Researcher: The target is a type II toxin-antitoxin system HicA family toxin from the Terrabacteria group.

Target sequence: MGRREKLLARIRNNPKGVRFEDLTKLLEWYGFELKRVKGSHHAYTRGCHNLIVPKRKPHLHSYVVKDALKILDELLEDEEDG

Starting antibody Fv, numbered sequentially along each chain: VH: QVQLVQSGAEVKKPGSSVKVSCKASGGRLSSSLISWVRQAPGQGLEWMGWIGVSRGNTNYAQKFQGRVIITADESSNTAYMELNSLKSEDTAVYYCAKPYISRPDDDSPAIYINLAIWGQGTMVTVSS VL: DIVLTQTPLSLPVSLGDQASISCRSSQSLQNVEGKNFLHWYLQKPGQSPKLLIYKASNRLSGVPDRFSGSGSGTDFTLKISRVEAEDLGVYFCSQDYQNGPYTFGAGTKLELK

Predicted structure:
Amino acid sequence: MGRREKLLARIRNNPKGVRFEDLTKLLEWYGFELKRVKGSHHAYTRGCHNLIVPKRKPHLHSYVVKDALKILDELLEDEEDG
Amino acid sequence: QVQLVQSGAEVKKPGSSVKVSCKASGGRLSSSLISWVRQAPGQGLEWMGWIGVSRGNTNYAQKFQGRVIITADESSNTAYMELNSLKSEDTAVYYCAKPYISRPDDDSPAIYINLAIWGQGTMVTVSS
Amino acid sequence: DIVLTQTPLSLPVSLGDQASISCRSSQSLQNVEGKNFLHWYLQKPGQSPKLLIYKASNRLSGVPDRFSGSGSGTDFTLKISRVEAEDLGVYFCSQDYQNGPYTFGAGTKLELK
Repeated sequence: MGRREKLLARIRNNPKGVRFEDLTKLLEWYGFELKRVKGSHHAYTRGCHNLIVPKRKPHLHSYVVKDALKILDELLEDEEDG
Repeated sequence: QVQLVQSGAEVKKPGSSVKVSCKASGGRLSSSLISWVRQAPGQGLEWMGWIGVSRGNTNYAQKFQGRVIITADESSNTAYMELNSLKSEDTAVYYCAKPYISRPDDDSPAIYINLAIWGQGTMVTVSS
Repeated sequence: DIVLTQTPLSLPVSLGDQASISCRSSQSLQNVEGKNFLHWYLQKPGQSPKLLIYKASNRLSGVPDRFSGSGSGTDFTLKISRVEAEDLGVYFCSQDYQNGPYTFGAGTKLELK
């Protein structure tokens, strides 16, 4: 099990305890790119998927984490191109 | 390896419509942005729009808004571009294109490169 | 829309020459992490465009190392260290900085003198 899958599992197990840096690292490991930042709002995109991640300490709002997990679940159903 | 195969050339009259298909083989269109790009003879490339296959959402270039309809059918692994109210200036080769996506290993970020894999093109000629 | 301006529009060369093609963007293509959303394609006659360089400087697998991309923000360059016959054709830069519209440069035709 690689680092990406371990981080995903940790985030799934405790979405209320997720730091901004952990979620954004996960997003990048799944191919999301940070396009812009406006205030605390970090806009991450991959293909048709768009996520706004409001930076917050000590942890992100759990609804942000849950929205991200829903999108990642959709992506894991797809085959890679190679 | 993923390939995009488009429908054959078409000759159309002004005022009619054309619907070009783009079928993926060797992989799935799911969660990809499928873009349509055209090229008039001797001219550059012009992006027409994309569809997010899994969600069905679209984004159209302003020039084509109201005339272009981009759709996808996941069950047939095929995307479609329909251009209505054809004019002679719509004579062009129409391409579909999709991202290249790979995960080189479990510890590396995924590589996502838009407009990386292109269909062979479909010539659409609009003449009276 | 983000306008990409390529220069030159025509670049006559002899085989073995170095070639340099410029792409200037009407606004920055660099995100806050320093990644540049500018890409280079080669289109040979009768063929679809073929991606060579993604995100300014990354060669796609299988692209010869005589191709190199550089630049950031608004100014980008594609260089070919020693032009070969298979390199002839039209080069386009493109951007996907936002989720649309995507835009392309007008192209640079690399051709024999």

Modeller: All structures and binding effects here are computed estimates that experiments would need to confirm.

Researcher: With H: and L: marking antibody chains and target residues unprefixed, the first trial combines H:S108->D, H:A110->P, L:V32->Y and L:K55->H. Does the binder become less sticky?

Modeller: Yes, far less sticky in the prediction, so the start remains the working design. Originally, H:A110 in CDR-H3 forms a backbone hydrogen bond with W29, L:V32 rests against L34 and V37, and L:K55 salt-bridges E33. Proline lacks a backbone NH and histidine is mostly uncharged, which could matter, but the variant has no reliable pose to check.

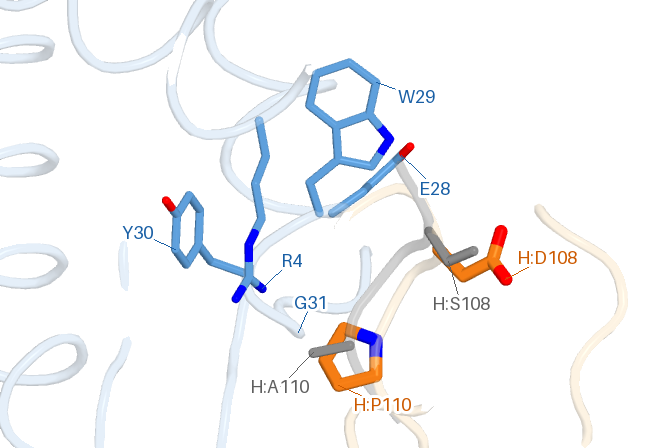
H:A110->P and H:S108->D near target R4, W29 and Y30, with old side chains gray, new ones orange and target residues blue. In every panel, a dashed line is a polar contact in that particular model; the text goes by what most predictions agree on, which may be fewer bonds.

Researcher: Is H:D106->P likely to gain or lose affinity?

Modeller: Likely neither; predicted affinity holds, and it is not kept. This CDR-H3 aspartate touches G2 and lies near the like-charged E5, while proline only grazes R4. Losing a contact may offset relieving the repulsion.

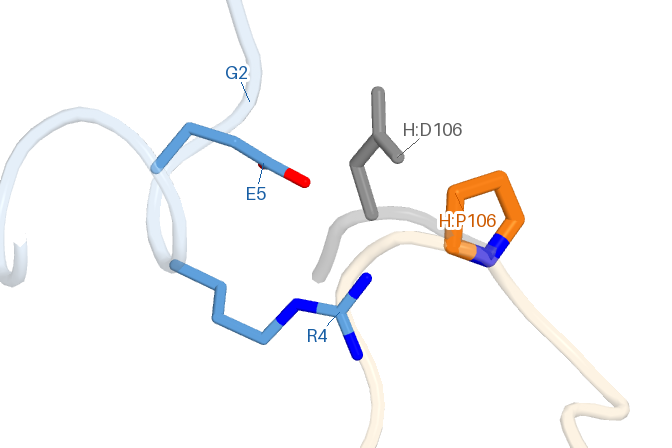
H:D106->P beside target G2, R4 and E5.

Researcher: In what direction, if any, would H:S30->M with H:Y112->W move binding?

Modeller: Predicted binding stays put, as does the working design. CDR-H1 loses the hydrogen bond from H:S30 to D78. In CDR-H3, tryptophan covers R46 and G47 as tyrosine does, without the hydrogen bond to the G47 backbone. Neither bond appears essential.

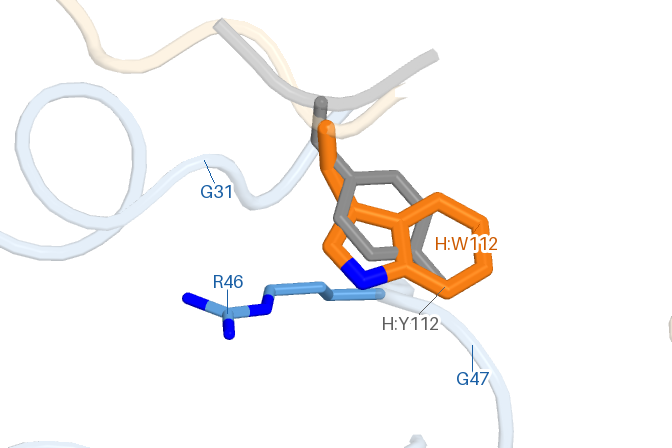
H:Y112->W beside target R46 and G47.

Researcher: Is H:P109->R beneficial, detrimental or neutral?

Modeller: Neutral in the prediction, and not adopted. This CDR-H3 position trades proline's contact with W29 for arginine's with E28, with no salt bridge despite the opposite charges.

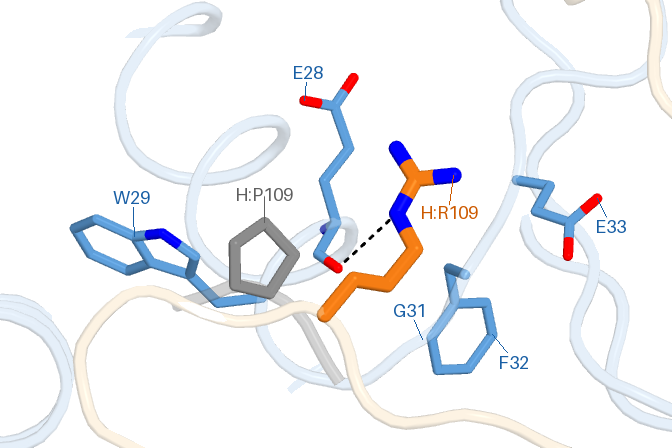
H:P109->R near target E28 and W29.

Researcher: Is the variant with H:I101->V and H:D106->E going to bind worse?

Modeller: No, about equally by prediction, so we pass it over. H:I101 in CDR-H3 uses its backbone to hydrogen-bond with D81, whereas valine lies against R46. H:E106 only brushes G2 and W29. These conservative swaps seem to exchange contacts of similar value.

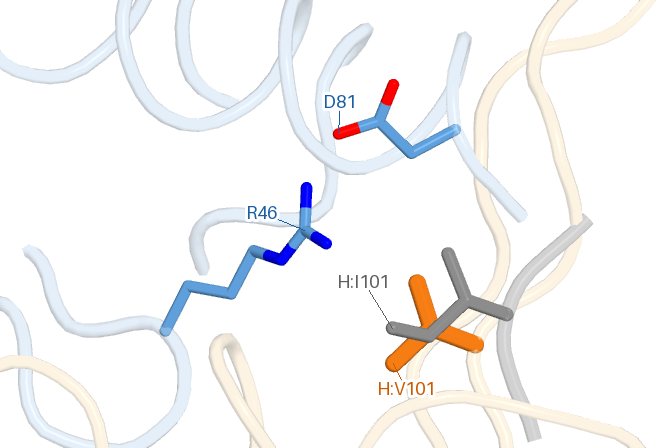
H:I101->V with target R46 and D81.

Researcher: Does H:S31->E make the binder less sticky?

Modeller: Yes, it is predicted to be less sticky and is dropped. This CDR-H1 serine skims L75 and D78. Glutamate may be repelled by that acidic stretch, though no dependable pose shows it.

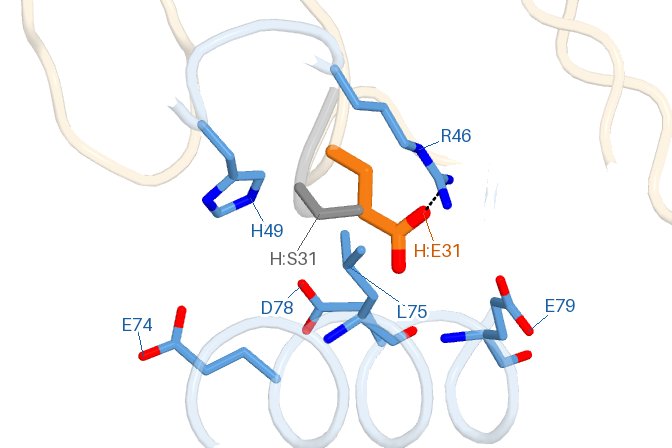
H:S31->E near target E74, L75, D78 and E79.

Researcher: Would H:S102->G, H:D106->T, H:S108->D and L:K35->V together gain or lose affinity?

Modeller: They are predicted to lose a great deal, and none is kept. They remove the serine that hydrogen-bonds to the G82 backbone and the CDR-L1 lysine that pairs with E33, leaving no trustworthy pose. H:S108->D also features in the first trial, which makes it a suspect, but it is not isolated.

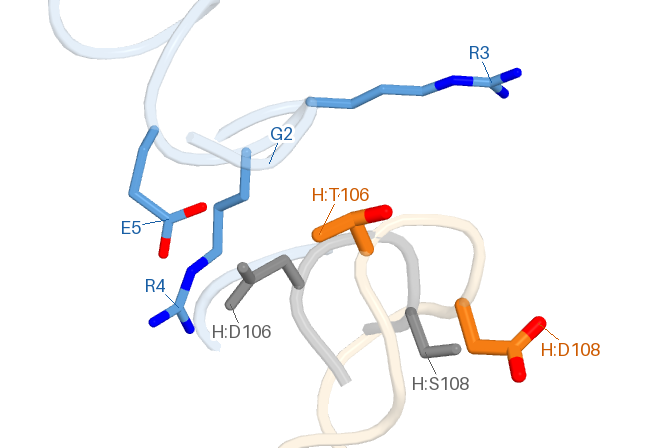
H:D106->T and H:S108->D near target G2, R3, R4 and E5.

Researcher: Which way would H:W50->R with H:Y112->G move binding?

Modeller: Sharply downward in the prediction, so both are discarded. H:W50 in CDR-H2 lies against C48, and H:Y112 against R46 and G47. Removing both rings plausibly strips support from that target loop, although the resulting pose is uncertain.

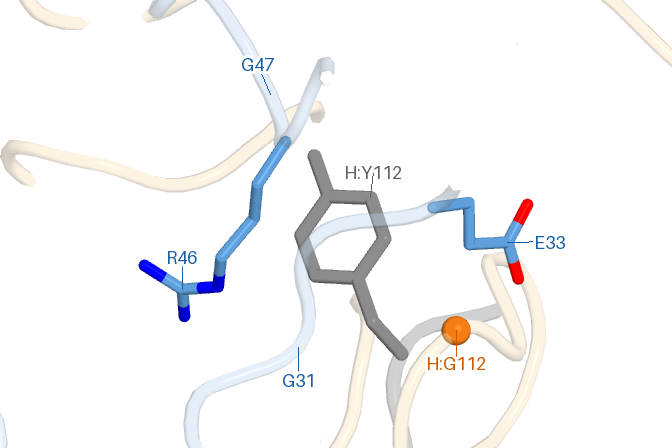
H:Y112->G near target R46 and G47.

Researcher: Which label fits H:Y112->F: beneficial, detrimental or neutral?

Modeller: Beneficial by prediction, and it becomes the working design. Phenylalanine keeps the contact with R46 and G47 while giving up the hydrogen bond to G47. The ring seems to be what counts. The hydroxyl may cost more to strip of water than its bond repays, but the contacts alone do not explain the gain.

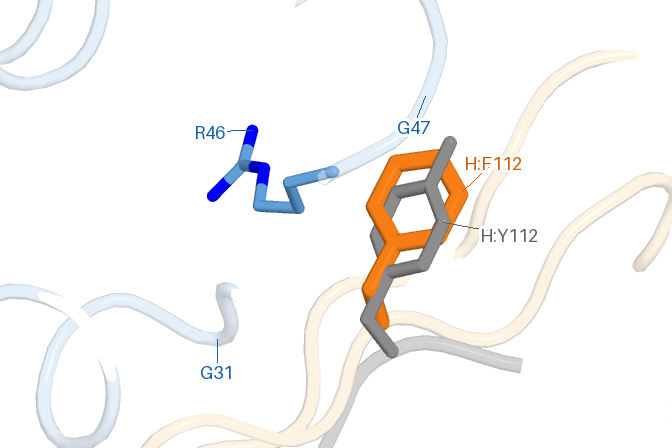
H:Y112->F against target R46 and G47.

Researcher: Is the H:S102->E variant going to bind worse?

Modeller: Yes, predicted binding is worse, so serine stays. Neither residue holds a stable target contact in this background. Neighbouring H:R103 ends up near the like-charged R46, and extra negative charge may not suit the target's acidic tail, but both explanations are tentative.

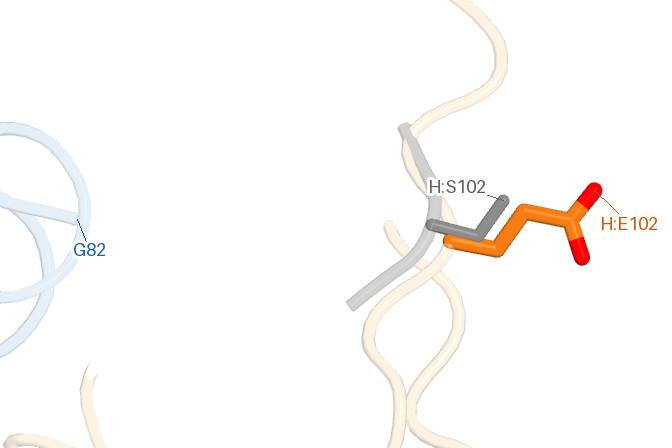
H:S102->E near target G82.

Researcher: With H:S30->Q, is the binder less sticky?

Modeller: No, equally sticky as modelled, and it is not retained. Serine now only grazes D78, and glutamine does little more with E77 and D78, as suits a peripheral position.

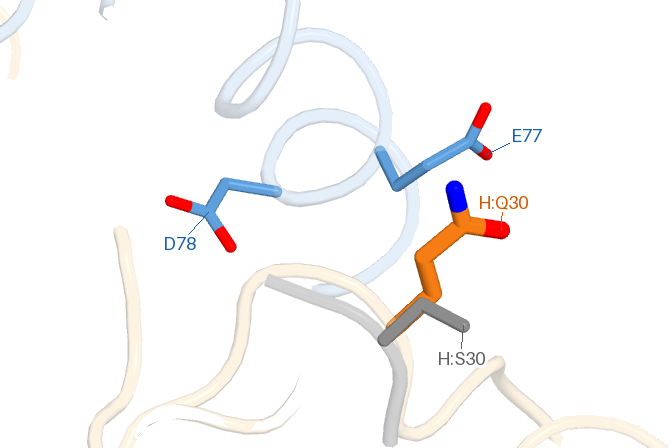
H:S30->Q beside target E77 and D78.

Researcher: Is H:A110->W with L:Y97->L likely to gain or lose affinity?

Modeller: Likely to gain, by prediction, and both enter the working design. Tryptophan preserves alanine's backbone bond with W29 and contact with Y30, and also reaches R4 and L76. The H:S108 backbone gains a hydrogen bond to R4. In CDR-L3, leucine keeps tyrosine's backbone bond to K35. Broader coverage by tryptophan is the plausible cause, though this trial cannot separate the mutations.

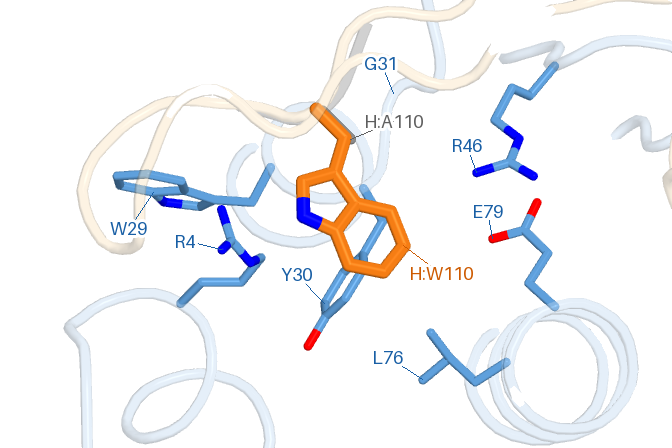
H:A110->W among target R4, W29, Y30 and L76.

Researcher: Where would H:L33->D, H:D106->I, H:S108->L and L:L97->D together take binding?

Modeller: Upward in the prediction, and all four carry forward. In CDR-H1, leucine touches G47, whereas H:D33 also contacts C48 and hydrogen-bonds to its backbone. H:I106 stays marginal, and H:L108 keeps the backbone bond to R4. L:D97 only skims K35 and R36, with L:D96 taking over the backbone bond to K35. The added bond to C48 may help, as may acid near those basic residues, but the credit cannot be divided.

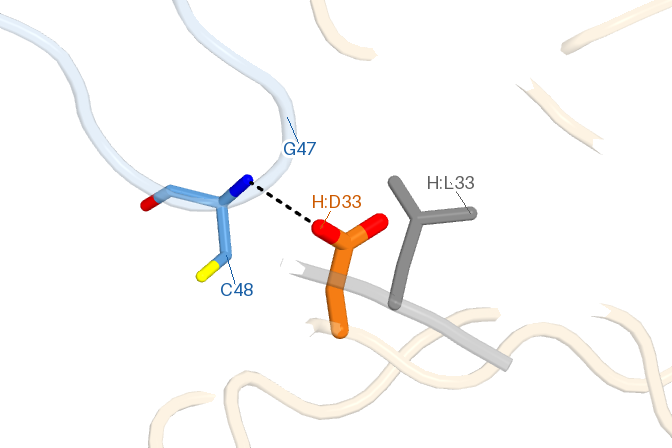
H:L33->D beside target G47 and C48.

Researcher: How would you label H:R28->K, H:S102->D, H:F112->A and L:N31->D together?

Modeller: Detrimental as computed, so the working design stands. H:A112 still touches R46 but loses G47. L:D31 gives up asparagine's hydrogen bond to the L34 backbone and sits near the like-charged E33. Either could hurt, as could another acid at H:102. H:28 stays at the fringe, near D78.

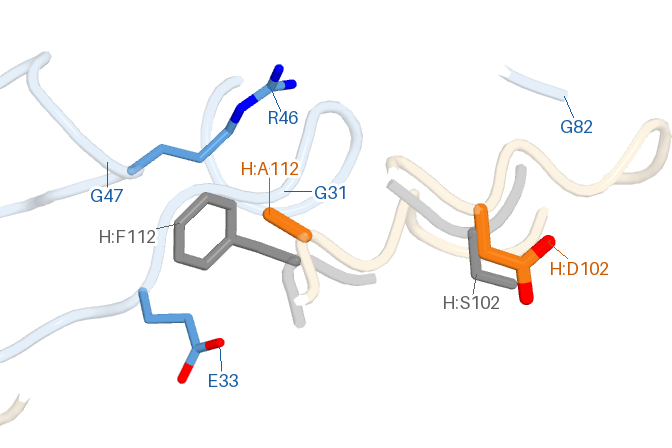
H:F112->A and H:S102->D with target R46, G47 and G82.

Researcher: Will H:W110->I, H:F112->W, L:V32->M and L:F37->T together bind worse?

Modeller: Yes, worse by prediction, and we drop them. Both heavy-chain replacements keep their partners, and methionine extends valine's contacts to K35 and R36. However, threonine loses the contact L:F37 makes with E33 and K35, and hydrogen bonds from L:N31, L:D96 and L:N99 disappear. A loosened light-chain grip may contribute.

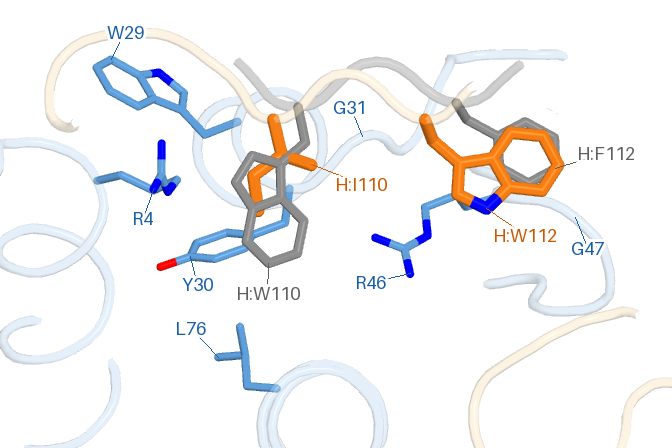
H:W110->I and H:F112->W near target R4, Y30, R46 and G47.

Researcher: Does H:W110->A alone make the binder less sticky?

Modeller: Yes, less sticky in the model, so tryptophan stays. Alanine retains the W29 bond and Y30 contact but cannot reach R4, and the H:L108 backbone bond to R4 goes too. This isolates the tryptophan's value, which probably lies in spanning R4 and Y30.

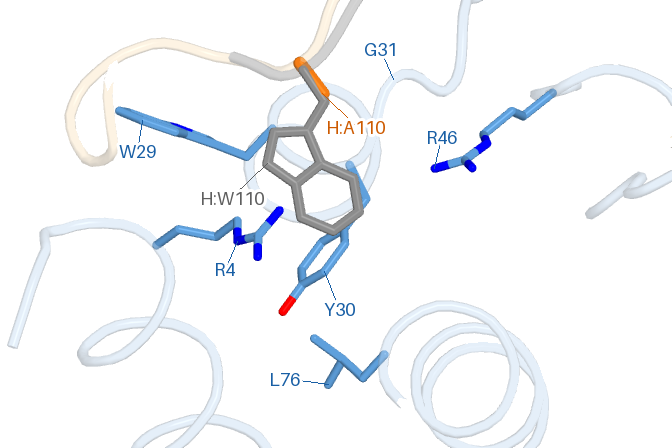
H:W110->A near target R4, W29 and Y30.

Researcher: Would H:S31->V with H:W110->G gain or lose affinity?

Modeller: Predicted affinity falls steeply, and neither is kept. H:V31 gains a backbone bond to D78 but loses serine's contact with L75. Glycine keeps the W29 bond yet loses both R4 and Y30, and H:D107 releases R3. An emptier site and a floppier loop could explain this, though valine may share the blame.

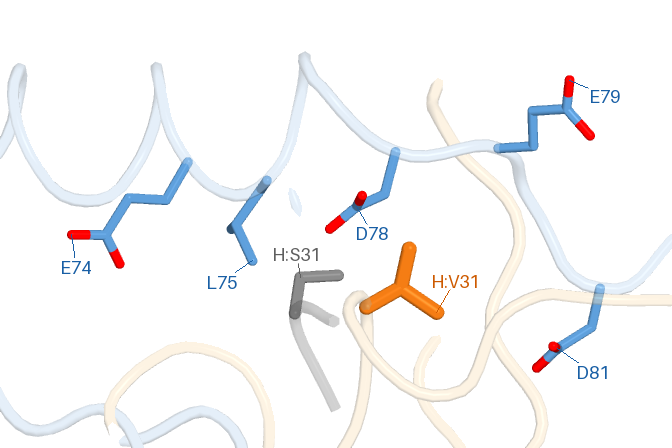
H:S31->V near target L75 and D78.

Researcher: In what direction would H:R55->Y, H:Y100->Q, H:R103->T and H:W110->D move binding?

Modeller: Downward as predicted, leaving the working design unchanged. H:D110 gains a salt bridge with R4, but tyrosine forfeits the CDR-H2 arginine's bridge with E74. H:Q100 loses tyrosine's contact with G82, H:T103 no longer grazes D81, and H:D107 lets go of R3. The new charge pair apparently cannot cover those losses.

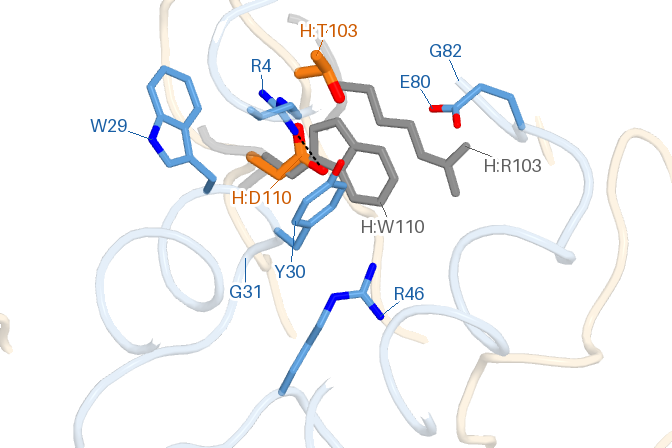
H:W110->D and H:R103->T with target R4, Y30, E80 and G82.

Researcher: Which design is best overall?

Modeller: The one from trial 13, carrying H:L33->D, H:D106->I, H:S108->L, H:A110->W, H:Y112->F and L:Y97->D. Its interface is confidently modelled, and its predicted binding is far better than the start's.

Its sequence is: VH: QVQLVQSGAEVKKPGSSVKVSCKASGGRLSSSDISWVRQAPGQGLEWMGWIGVSRGNTNYAQKFQGRVIITADESSNTAYMELNSLKSEDTAVYYCAKPYISRPDIDLPWIFINLAIWGQGTMVTVSS VL: DIVLTQTPLSLPVSLGDQASISCRSSQSLQNVEGKNFLHWYLQKPGQSPKLLIYKASNRLSGVPDRFSGSGSGTDFTLKISRVEAEDLGVYFCSQDDQNGPYTFGAGTKLELK

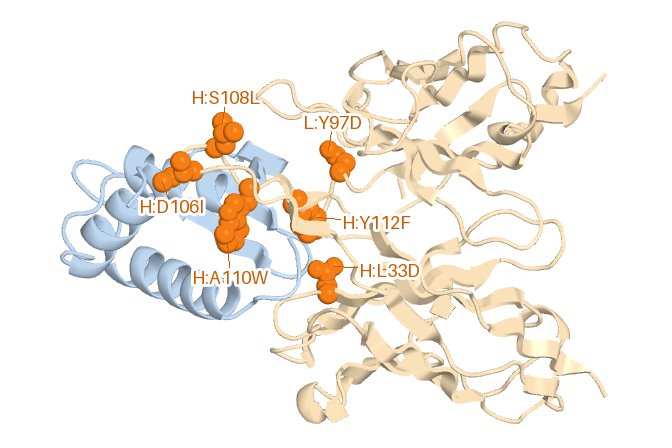
The final complex, with the target pale blue, the binder pale orange and side chains that differ from the start as orange spheres.

Researcher: What does this target want from a binder?

Modeller: The predictions most clearly favor two aromatics in CDR-H3: tryptophan at H:110, spanning R4 and Y30 with its backbone bonded to W29, and phenylalanine at H:112, over R46 and G47. With less individual evidence, they favor H:D33 and H:W50 at C48, and charge pairs from H:D107 to R3, H:R55 to E74 and L:K55 to E33. L:N31, L:V32, L:F37 and L:D96 supply hydrogen bonds and packing along E33 to V37.

H:30, H:106 and H:109 appear tolerant. The predictions argue against shrinking H:110 and against glutamate at H:31 or H:102, near the target's acidic end. Shrinking H:112 and placing aspartate at H:108 also look risky, though both appear only alongside other mutations.